# Reshaping a nanobody against a sigma 54 DNA-binding domain protein

The target was the RNA polymerase sigma factor 54 DNA-binding domain-containing protein of *Lactobacillus johnsonii*.

Target sequence: MFPRKSISNLTQNQLERMLKDFIKLEDPQKPLSDEKLVNKFKEKEISISRRIISKYRKKLGIKNSYQRNQK

Starting nanobody, numbered sequentially along the chain: EVQLQASGGGLVQAGGSLRLSCAASGSISNIIYMAWYRQSPGKERELVAKSTGGGTEYADSVKGRFTISNDAAKNTVDLQMNSLKPEDTAVYYCNAAIKQVLEDFDVTIQVWGQGTQVTVSS

Folding the sequences together gives this model.
């Protein structure tokens, strides 16, 4: 699958918005783990560590996937 | 924002040569490497050649025939393709990896150019 349009100048606000959007659109019965969130960013051509994803999720007040599971 | 413009593709007879060129423009100061990939119909995109600050890397299928070179001052990367074979027929894509510095960490962003068709006839 070819990338359509890459983000070539990522800002802090864009990173945080992308993270919020991925979680907003997740299946509530299968919340995205931090590792799966790494893969979501990779699909957008962004390589970012799981540790940084976890740090920013916590900074934004978003619970981990276990705590977000609606079952 | 970084943009990549690839050129130099076309139709060539087996045994011939082509030179592909890729120019990077925009916010290019954080490019950490550039590469060429290719994709044939029905196949996955594969690395052809990669130029880093420490050296070059080639797919086994093109070693000795293709040469990647860069000009950091012009922010270009070229792929000299010699002794072309029909199996080299593909769409060739230029790629750049960009280091983006955020607060106290870095991310790597992949940027892709438009493909350029290379067709090698027998």
């Amino acid at each position: 699958m070819f990338p359509r349009k890459s983000i070539s100048n990522l800002t802090q606000n864009q990173l945080e918005r992308m993270l919020k959007d991925f979680i907003k659109l997740e299946d509530p019965q299968k919340p995205l783990s931090d590792e799966k969130l790494v893969n979501k960013f990779k699909e957008k051509e962004i390589s970012i560590s799981r540790r940084i994803i976890s740090k920013y999720r916590k900074k934004l007040g978003i619970k981990n996937s276990y705590q977000r599971n609606q079952k | 924002e970084v943009q990549l413009q690839a050129s130099g593709g076309g139709l060539v007879q087996a045994g011939g040569s082509l030179r592909l060129s890729c120019a990077a423009s925009g916010s290019i100061s954080n490019i950490i490497y550039m590469a060429w990939y290719r994709q044939s119909p029905g196949k996955e995109r594969e690395l052809v050649a990669k130029s880093t600050g420490g050296g070059t890397e080639y797919a086994d299928s093109v070693k000795g025939r293709f040469t990647i070179s860069n000009d950091a001052a012009k922010n270009t990367v070229d792929l000299q393709m010699n002794s072309l074979k029909p199996e080299d027929t593909a769409v060739y894509y230029c790629n750049a990896a960009i280091k983006q510095v955020l607060e106290d960490f870095d991310v790597t962003i992949q940027v892709w150019g438009q493909g350029t068709q290379v067709t090698v006839s027998s």

Every structure and binding effect described here was computed, and none was measured in an experiment.

## CDR3 and the target's loops

We began in the nanobody's CDR3 with Leu102 to Val and Thr108 to Asn, a pair predicted to impair binding. In the starting design, our template, Leu102 rested against the target's Leu10 and Thr11, while Thr108 shared a backbone hydrogen bond with its Ser47. The mutant had no reliable placement, so its contacts were unknown.

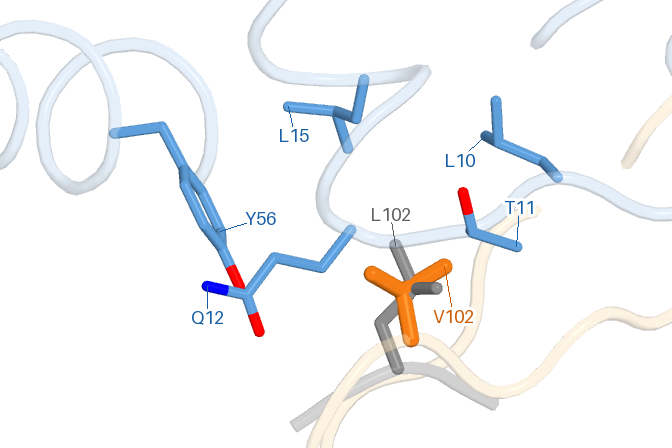
Leu102 to Val near target Leu10, Thr11 and Gln12, with the old side chain gray, the new one orange and target residues blue. These views use one predicted model apiece and draw its polar contacts as dashes; the discussion ignores those that don't recur across predictions.

Gln100 to Trp with Val107 to Phe was also predicted to impair binding. Gln100 had lain against the target's Asn9 and Leu10, hydrogen-bonding to the Leu10 backbone, and Val107 against its Ile46 and Ile48. Two large rings may have crowded these loops, although the mutant's position was too uncertain to tell.

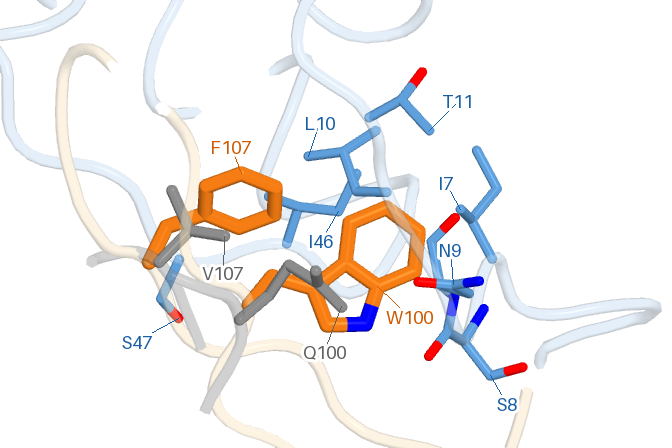
Gln100 to Trp and Val107 to Phe, laid onto the template's pose near target Asn9, Leu10 and Ile46.

Gln100 to Phe and Gln110 to Arg left predicted binding about the same. Phenylalanine cannot make the side-chain hydrogen bonds of glutamine, whereas arginine could in principle keep Gln110's backbone bond to the target's Glu45. Without a dependable pose, we could not explain the tie and kept the template.

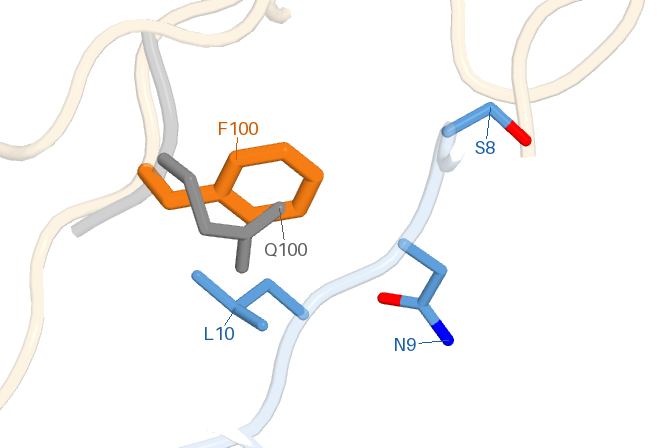
Gln100 to Phe beside target Ser8, Asn9 and Leu10.

For Val107 to Gly with Thr108 to Leu, the prediction was impaired binding. Glycine removed the side chain that had met the target's Ile46 and Ile48, and may have loosened the backbone next to the bond with its Ser47. That remained a guess, since no trustworthy pose emerged.

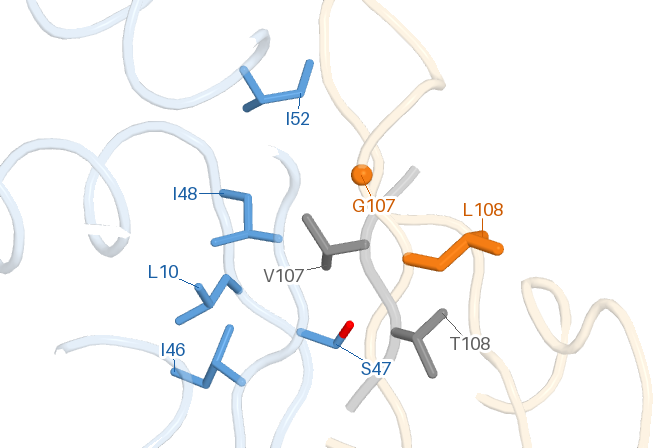
Val107 to Gly and Thr108 to Leu near target Ile46, Ser47 and Ile48.

## The tip of CDR3 and the target's helices

Lys99 to Arg, Phe105 to Gly and Gln110 to Val together were predicted to improve binding, and this mutant became the template. Position 99 made no lasting contact either way. Phe105 had packed against the target's Leu15, Ile52 and Tyr56, while glycine only grazed Ile52. Val110 kept the backbone bond to target Glu45 but not the packing.

Nearby, the nanobody's Gln100 stopped packing against target Leu10, and Asp104 traded its salt bridge with target Lys55 for packing and hydrogen bonds with Gln12. Perhaps glycine let the loop settle differently, but no single change could take the credit.

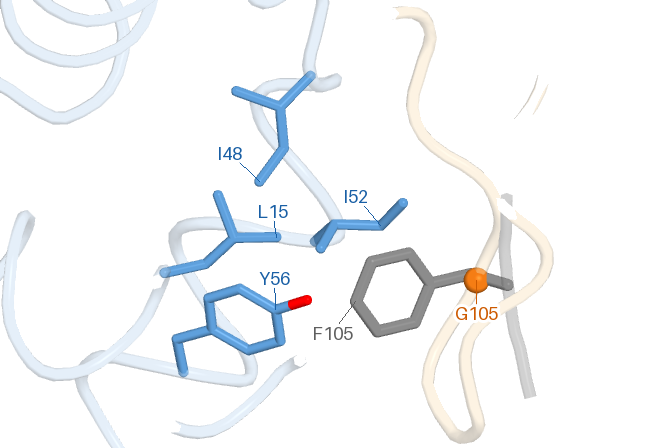
Phe105 to Gly facing target Leu15, Ile52 and Tyr56.

Asp104 to Tyr, on its own, was predicted to improve binding and was carried forward. The aspartate had bonded to the target's Gln12, but sat near the like charge of its Glu16. Tyrosine instead lay against target Lys55, Tyr56 and Lys59, where a ring can meet another ring and the hydrocarbon stems of lysines. The nanobody's Glu103 gained a backbone bond to target Tyr56 and Ile109 reached Asn9, though Val107 left Leu15. New packing and relief from repulsion plausibly both helped.

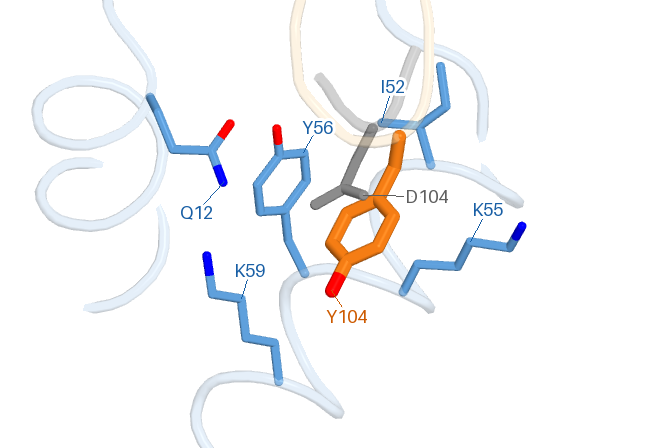
Asp104 to Tyr among target Gln12, Lys55, Tyr56 and Lys59.

Next came Tyr104 to Trp with Val111 to Trp, which was predicted to impair binding severely. Trp104 kept tyrosine's partners and added a backbone bond to the target's Tyr56. Trp111, however, lost valine's contact with target Ser8, and Ile109 came away from Asn9. Those losses suggested too much bulk at 111, though neither tryptophan was tested alone.

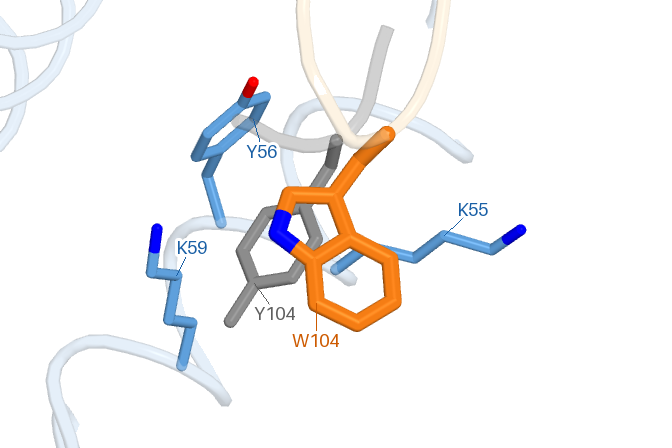
Tyr104 to Trp beside target Lys55, Tyr56 and Lys59, with the old binder laid onto the new pose.

## The flanks of CDR3

Combining Gln100 to Val with Asp106 to Ser was predicted to improve binding, giving us a new template. Val100 gave up the hydrogen bond to the target's Leu10 backbone and only brushed Asn9 and Leu10. Ser106, like the aspartate, scarcely reached target Ile52. Further along, the nanobody's Val110 now packed against target Glu45. These small shifts did not clearly explain the gain.

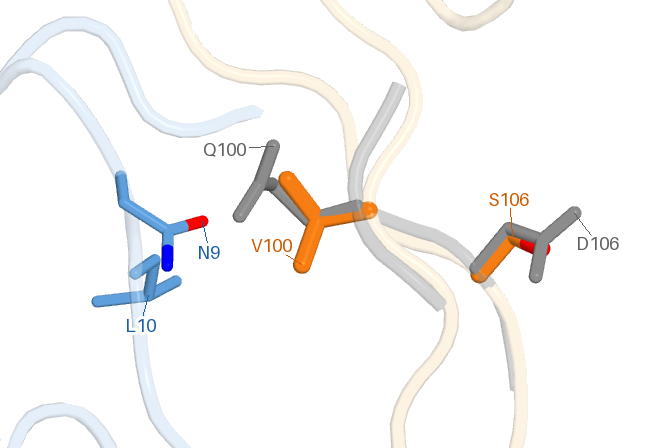
Gln100 to Val and Asp106 to Ser, with target Asn9 and Leu10.

Ser106 to Val made no real difference to predicted binding. Both residues made only glancing contact with the target's Ile52, so a greasier side chain apparently had little to bury itself against. Serine stayed.

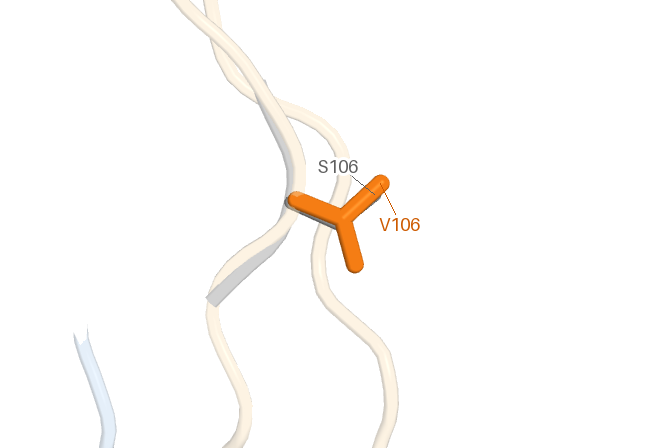
Ser106 to Val, with no target residue close enough to draw.

Glu103 to Pro, Ile109 to Thr and Val110 to Ile also left predicted binding roughly unchanged, and were not kept. Proline still touched the target's Gln12, but lost the hydrogen bonds to Gln12 and Tyr56 and the salt bridge to Lys59. Ile109 had nestled among target Ile7, Asn9, Leu10 and Ile46, whereas threonine reached only Leu10. Ile110 met target Glu45 just as valine had. Removing Glu103's charge from beside target Glu16 may have offset some of the losses.

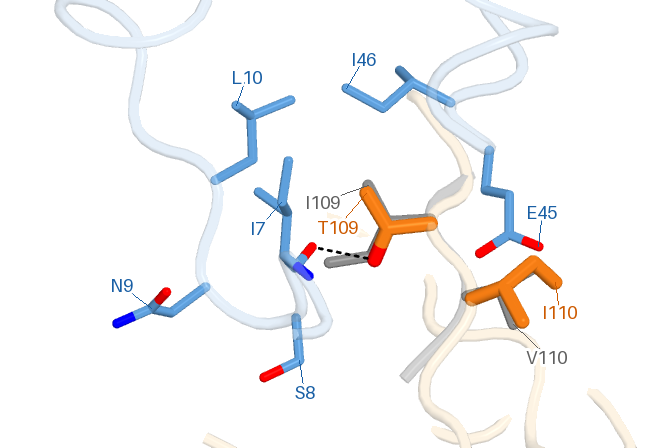
Ile109 to Thr and Val110 to Ile near target Ile7, Leu10, Glu45 and Ile46.

A mutant carrying Gly105 to Ile, Val107 to Asn and Thr108 to Leu was predicted to impair binding greatly. It stiffened the flexible position near the target's Ile52, put a polar amide where valine had met its Ile48, and replaced the threonine whose backbone paired with its Ser47. Any of these could have mattered, and the mutant could not be placed with confidence.

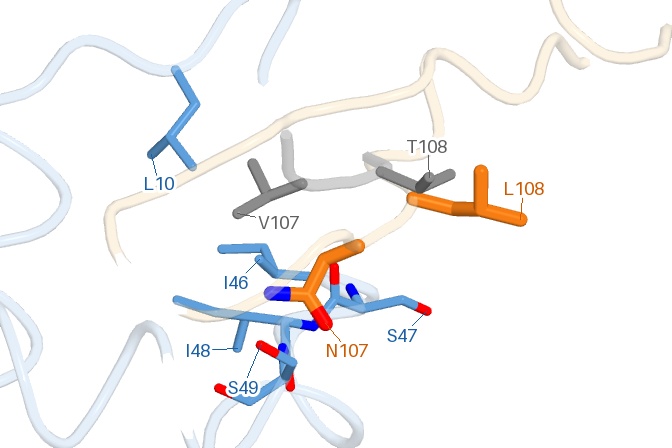
Val107 to Asn and Thr108 to Leu, laid onto the template's pose near target Ile46, Ser47 and Ile48.

Val107 to Tyr, Thr108 to Gln and Val110 to Asn likewise were predicted to impair binding sharply. Tyrosine spread beyond the target's Ile48 to Thr11, Leu15 and Ile46, and the backbone bonds to its Ser47 and Glu45 survived. But the nanobody shifted. Val100 and Leu102 gained contact with target Thr11, and Leu102 with Tyr56, while framework Glu1 left target Ser8 and Glu103 stopped packing against Gln12. The larger ring may have won its contacts by displacing its neighbours.

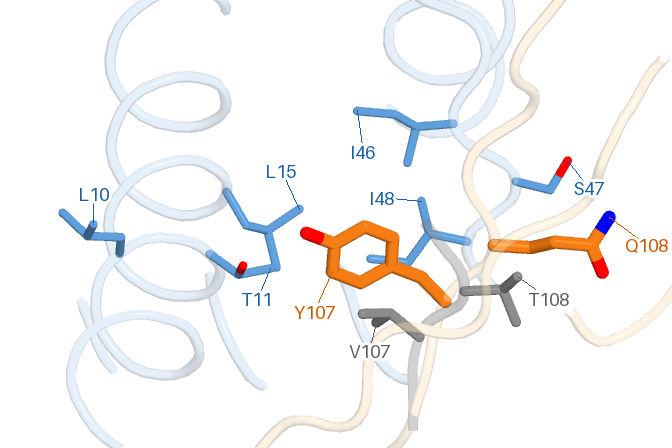
Val107 to Tyr and Thr108 to Gln near target Thr11, Leu15, Ile46, Ser47 and Ile48.

## Across the helices and loops

With Tyr104 to His, Gly105 to Ser and Ile109 to Val, binding was predicted to be strongly impaired. Histidine only skimmed the target's Lys55, and Val109 kept just Leu10 of isoleucine's partners. Ser105 did pack against target Ile52 and bond to Tyr56, and Val2, Val100 and Leu102 gained contacts along the target's Ser8 to Thr11 loop. Meanwhile Glu1 left target Ser8 and Glu103 lost a bond to Gln12. Since trimming 109 had been tolerated in another mutant, lost packing at 104 was a reasonable suspect.

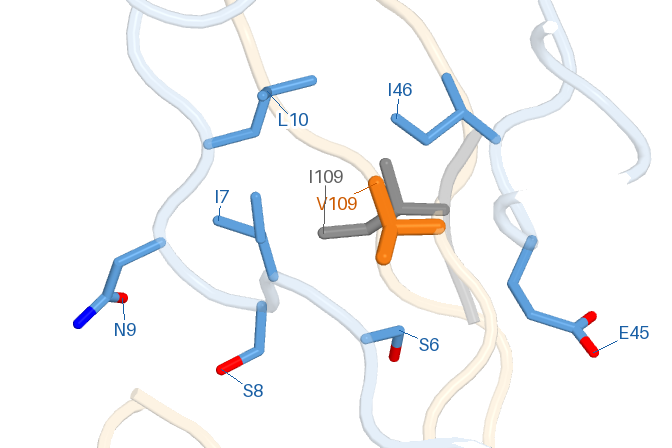
Ile109 to Val among target Ile7, Asn9, Leu10 and Ile46.

Leu102 to Phe, Glu103 to Gly and Tyr104 to Asp were predicted to impair binding heavily. Where leucine had met the target's Gln12, phenylalanine also covered Leu10, Thr11, Leu15 and Tyr56. Gly103 made no stable contact, and Asp104 exchanged the ring's packing for salt bridges to target Arg51 and Lys55. Exposed charge pairs compete with water, which may be why they seemed poor compensation.

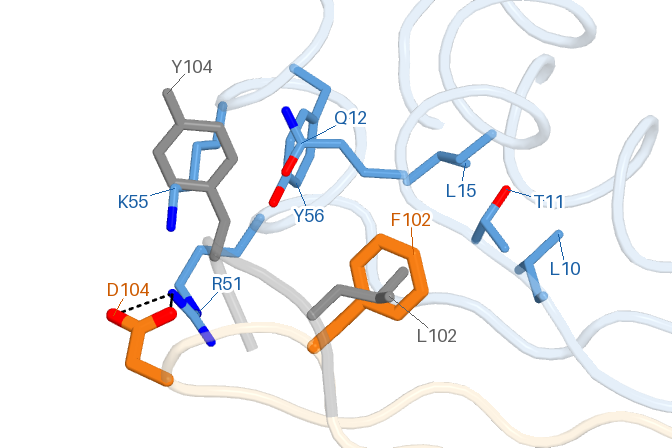
Leu102 to Phe and Tyr104 to Asp near target Gln12, Leu15, Arg51, Lys55 and Tyr56.

We then saw Ser106 to Ala, Ile109 to Glu and Val111 to Ile, predicted to impair binding drastically. No credible pose was found. Position 106 had tolerated valine, and isoleucine was a modest step from the Val111 that met the target's Ser8. Suspicion therefore fell on Glu109, a charge placed where isoleucine had touched the target's nonpolar Ile7, Leu10 and Ile46.

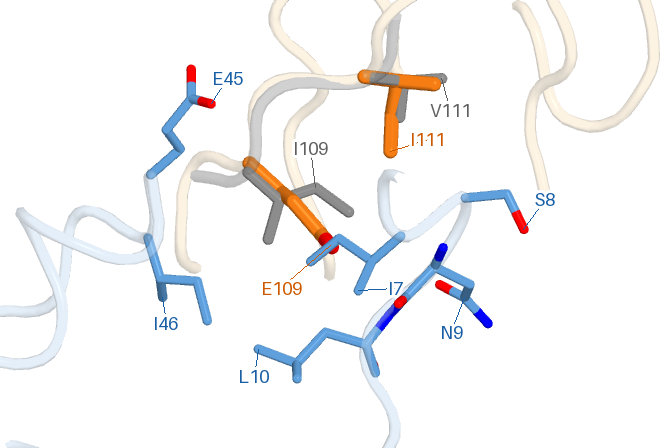
Ile109 to Glu and Val111 to Ile, laid onto the template's pose near target Ile7, Ser8, Leu10 and Ile46.

## CDR2

Gly53 to Ser, in the nanobody's CDR2, was predicted to leave binding essentially as it was. Neither residue made sustained contact with the target, so the added hydroxyl had no evident partner there. The template stood.

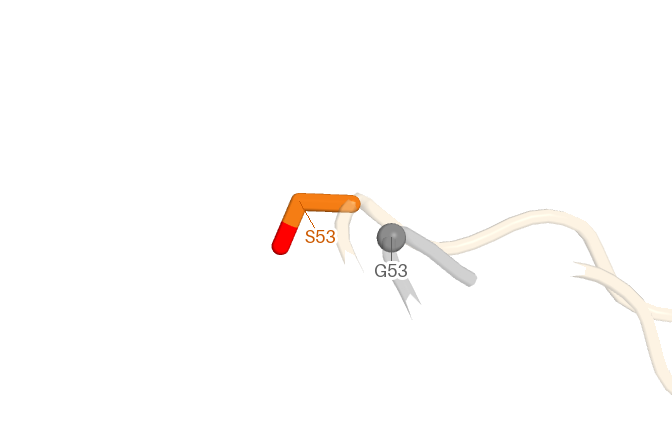
Gly53 to Ser, with no target residue near enough to draw.

## The helix carrying Lys55, Tyr56 and Lys59

Back in CDR3, Leu102 to Phe, Tyr104 to Asp and Gly105 to Phe were predicted to impair binding substantially. Phe102 extended to the target's Leu10 and Thr11, Phe105 regained its Leu15, Ile52 and Tyr56, and Val107 reached its Ile46. Asp104 formed a salt bridge with target Lys55 and a hydrogen bond with Tyr56. Against that, the tyrosine's packing was gone, Glu1 left target Ser8, and Glu103 lost its backbone bond to Gln12. Rings at neighbouring positions apparently could not stand in for Tyr104.

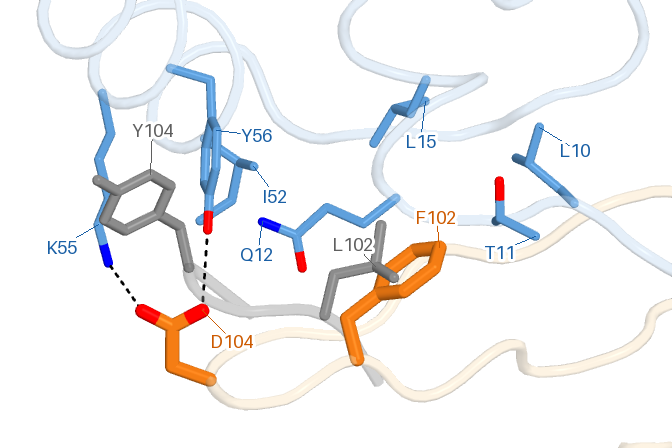
Leu102 to Phe and Tyr104 to Asp near target Leu10, Gln12, Lys55 and Tyr56.

Tyr104 to Ile with Thr108 to Ile was predicted to impair binding by a wide margin. Ile104 still packed against the target's Lys55, Tyr56 and Lys59, and Ile108 kept the backbone bond to its Ser47. Glu103 lost its backbone bond to target Tyr56, but also moved away from Glu16. Such modest differences explained little of the drop, which could have come from either change.

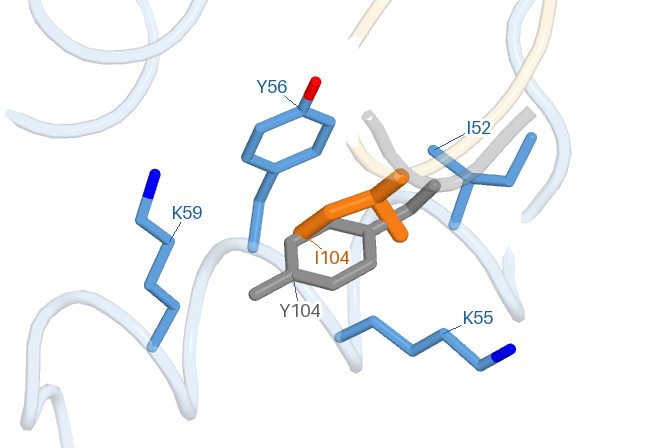
Tyr104 to Ile beside target Ile52, Lys55, Tyr56 and Lys59.

## What this target wants

The best design carried Lys99 to Arg, Gln100 to Val, Asp104 to Tyr, Phe105 to Gly, Asp106 to Ser and Gln110 to Val. It was predicted to bind far better than the starting nanobody, with moderate confidence in the modelled interface.

Its sequence: EVQLQASGGGLVQAGGSLRLSCAASGSISNIIYMAWYRQSPGKERELVAKSTGGGTEYADSVKGRFTISNDAAKNTVDLQMNSLKPEDTAVYYCNAAIRVVLEYGSVTIVVWGQGTQVTVSS

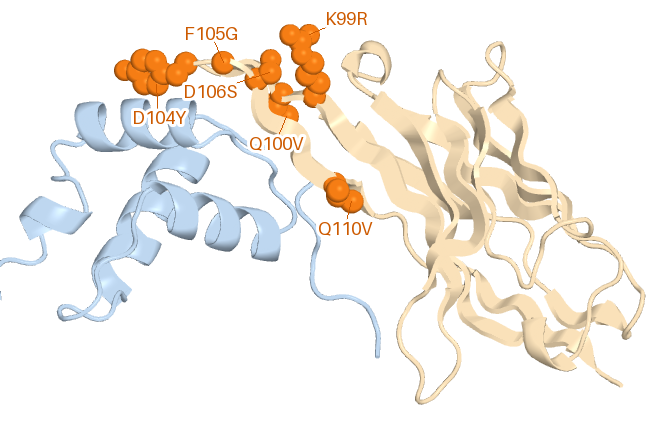
The whole final complex, with the target pale blue, the nanobody pale orange and side chains that differ from the start as orange spheres.

The predictions favored a CDR3 that spanned the target's helices and loops. At the tip, they favored tyrosine at 104 against target Lys55, Tyr56 and Lys59, the only improvement traced to a single change. Every mutant that replaced it fared far worse, though each had other changes too. Around it sat Leu102 and Glu103 against target Gln12, and a flexible Gly105. Glu103 also bonded to target Tyr56 and Lys59, but seemed negotiable.

Along the loops, they favored compact nonpolar side chains: Val107 on target Ile48, Ile109 among Ile7, Asn9, Leu10 and Ile46, and Val111 on Ser8. The backbones of Thr108 and Val110 paired with target Ser47 and Glu45. The framework helped too, with Glu1 and Val2 on target Ser8, Tyr93 on Pro3, and Trp112 on Ser6 and Glu45. Positions 53 and 106 were indifferent to the modest single changes tried.

The predictions argued against aspartate at 104 and, less firmly because the changes came in groups, against a charge at 109, large rings at 102, 107 or 111, and replacing Thr108. Extra contacts in one place repeatedly failed to pay when established ones were lost elsewhere.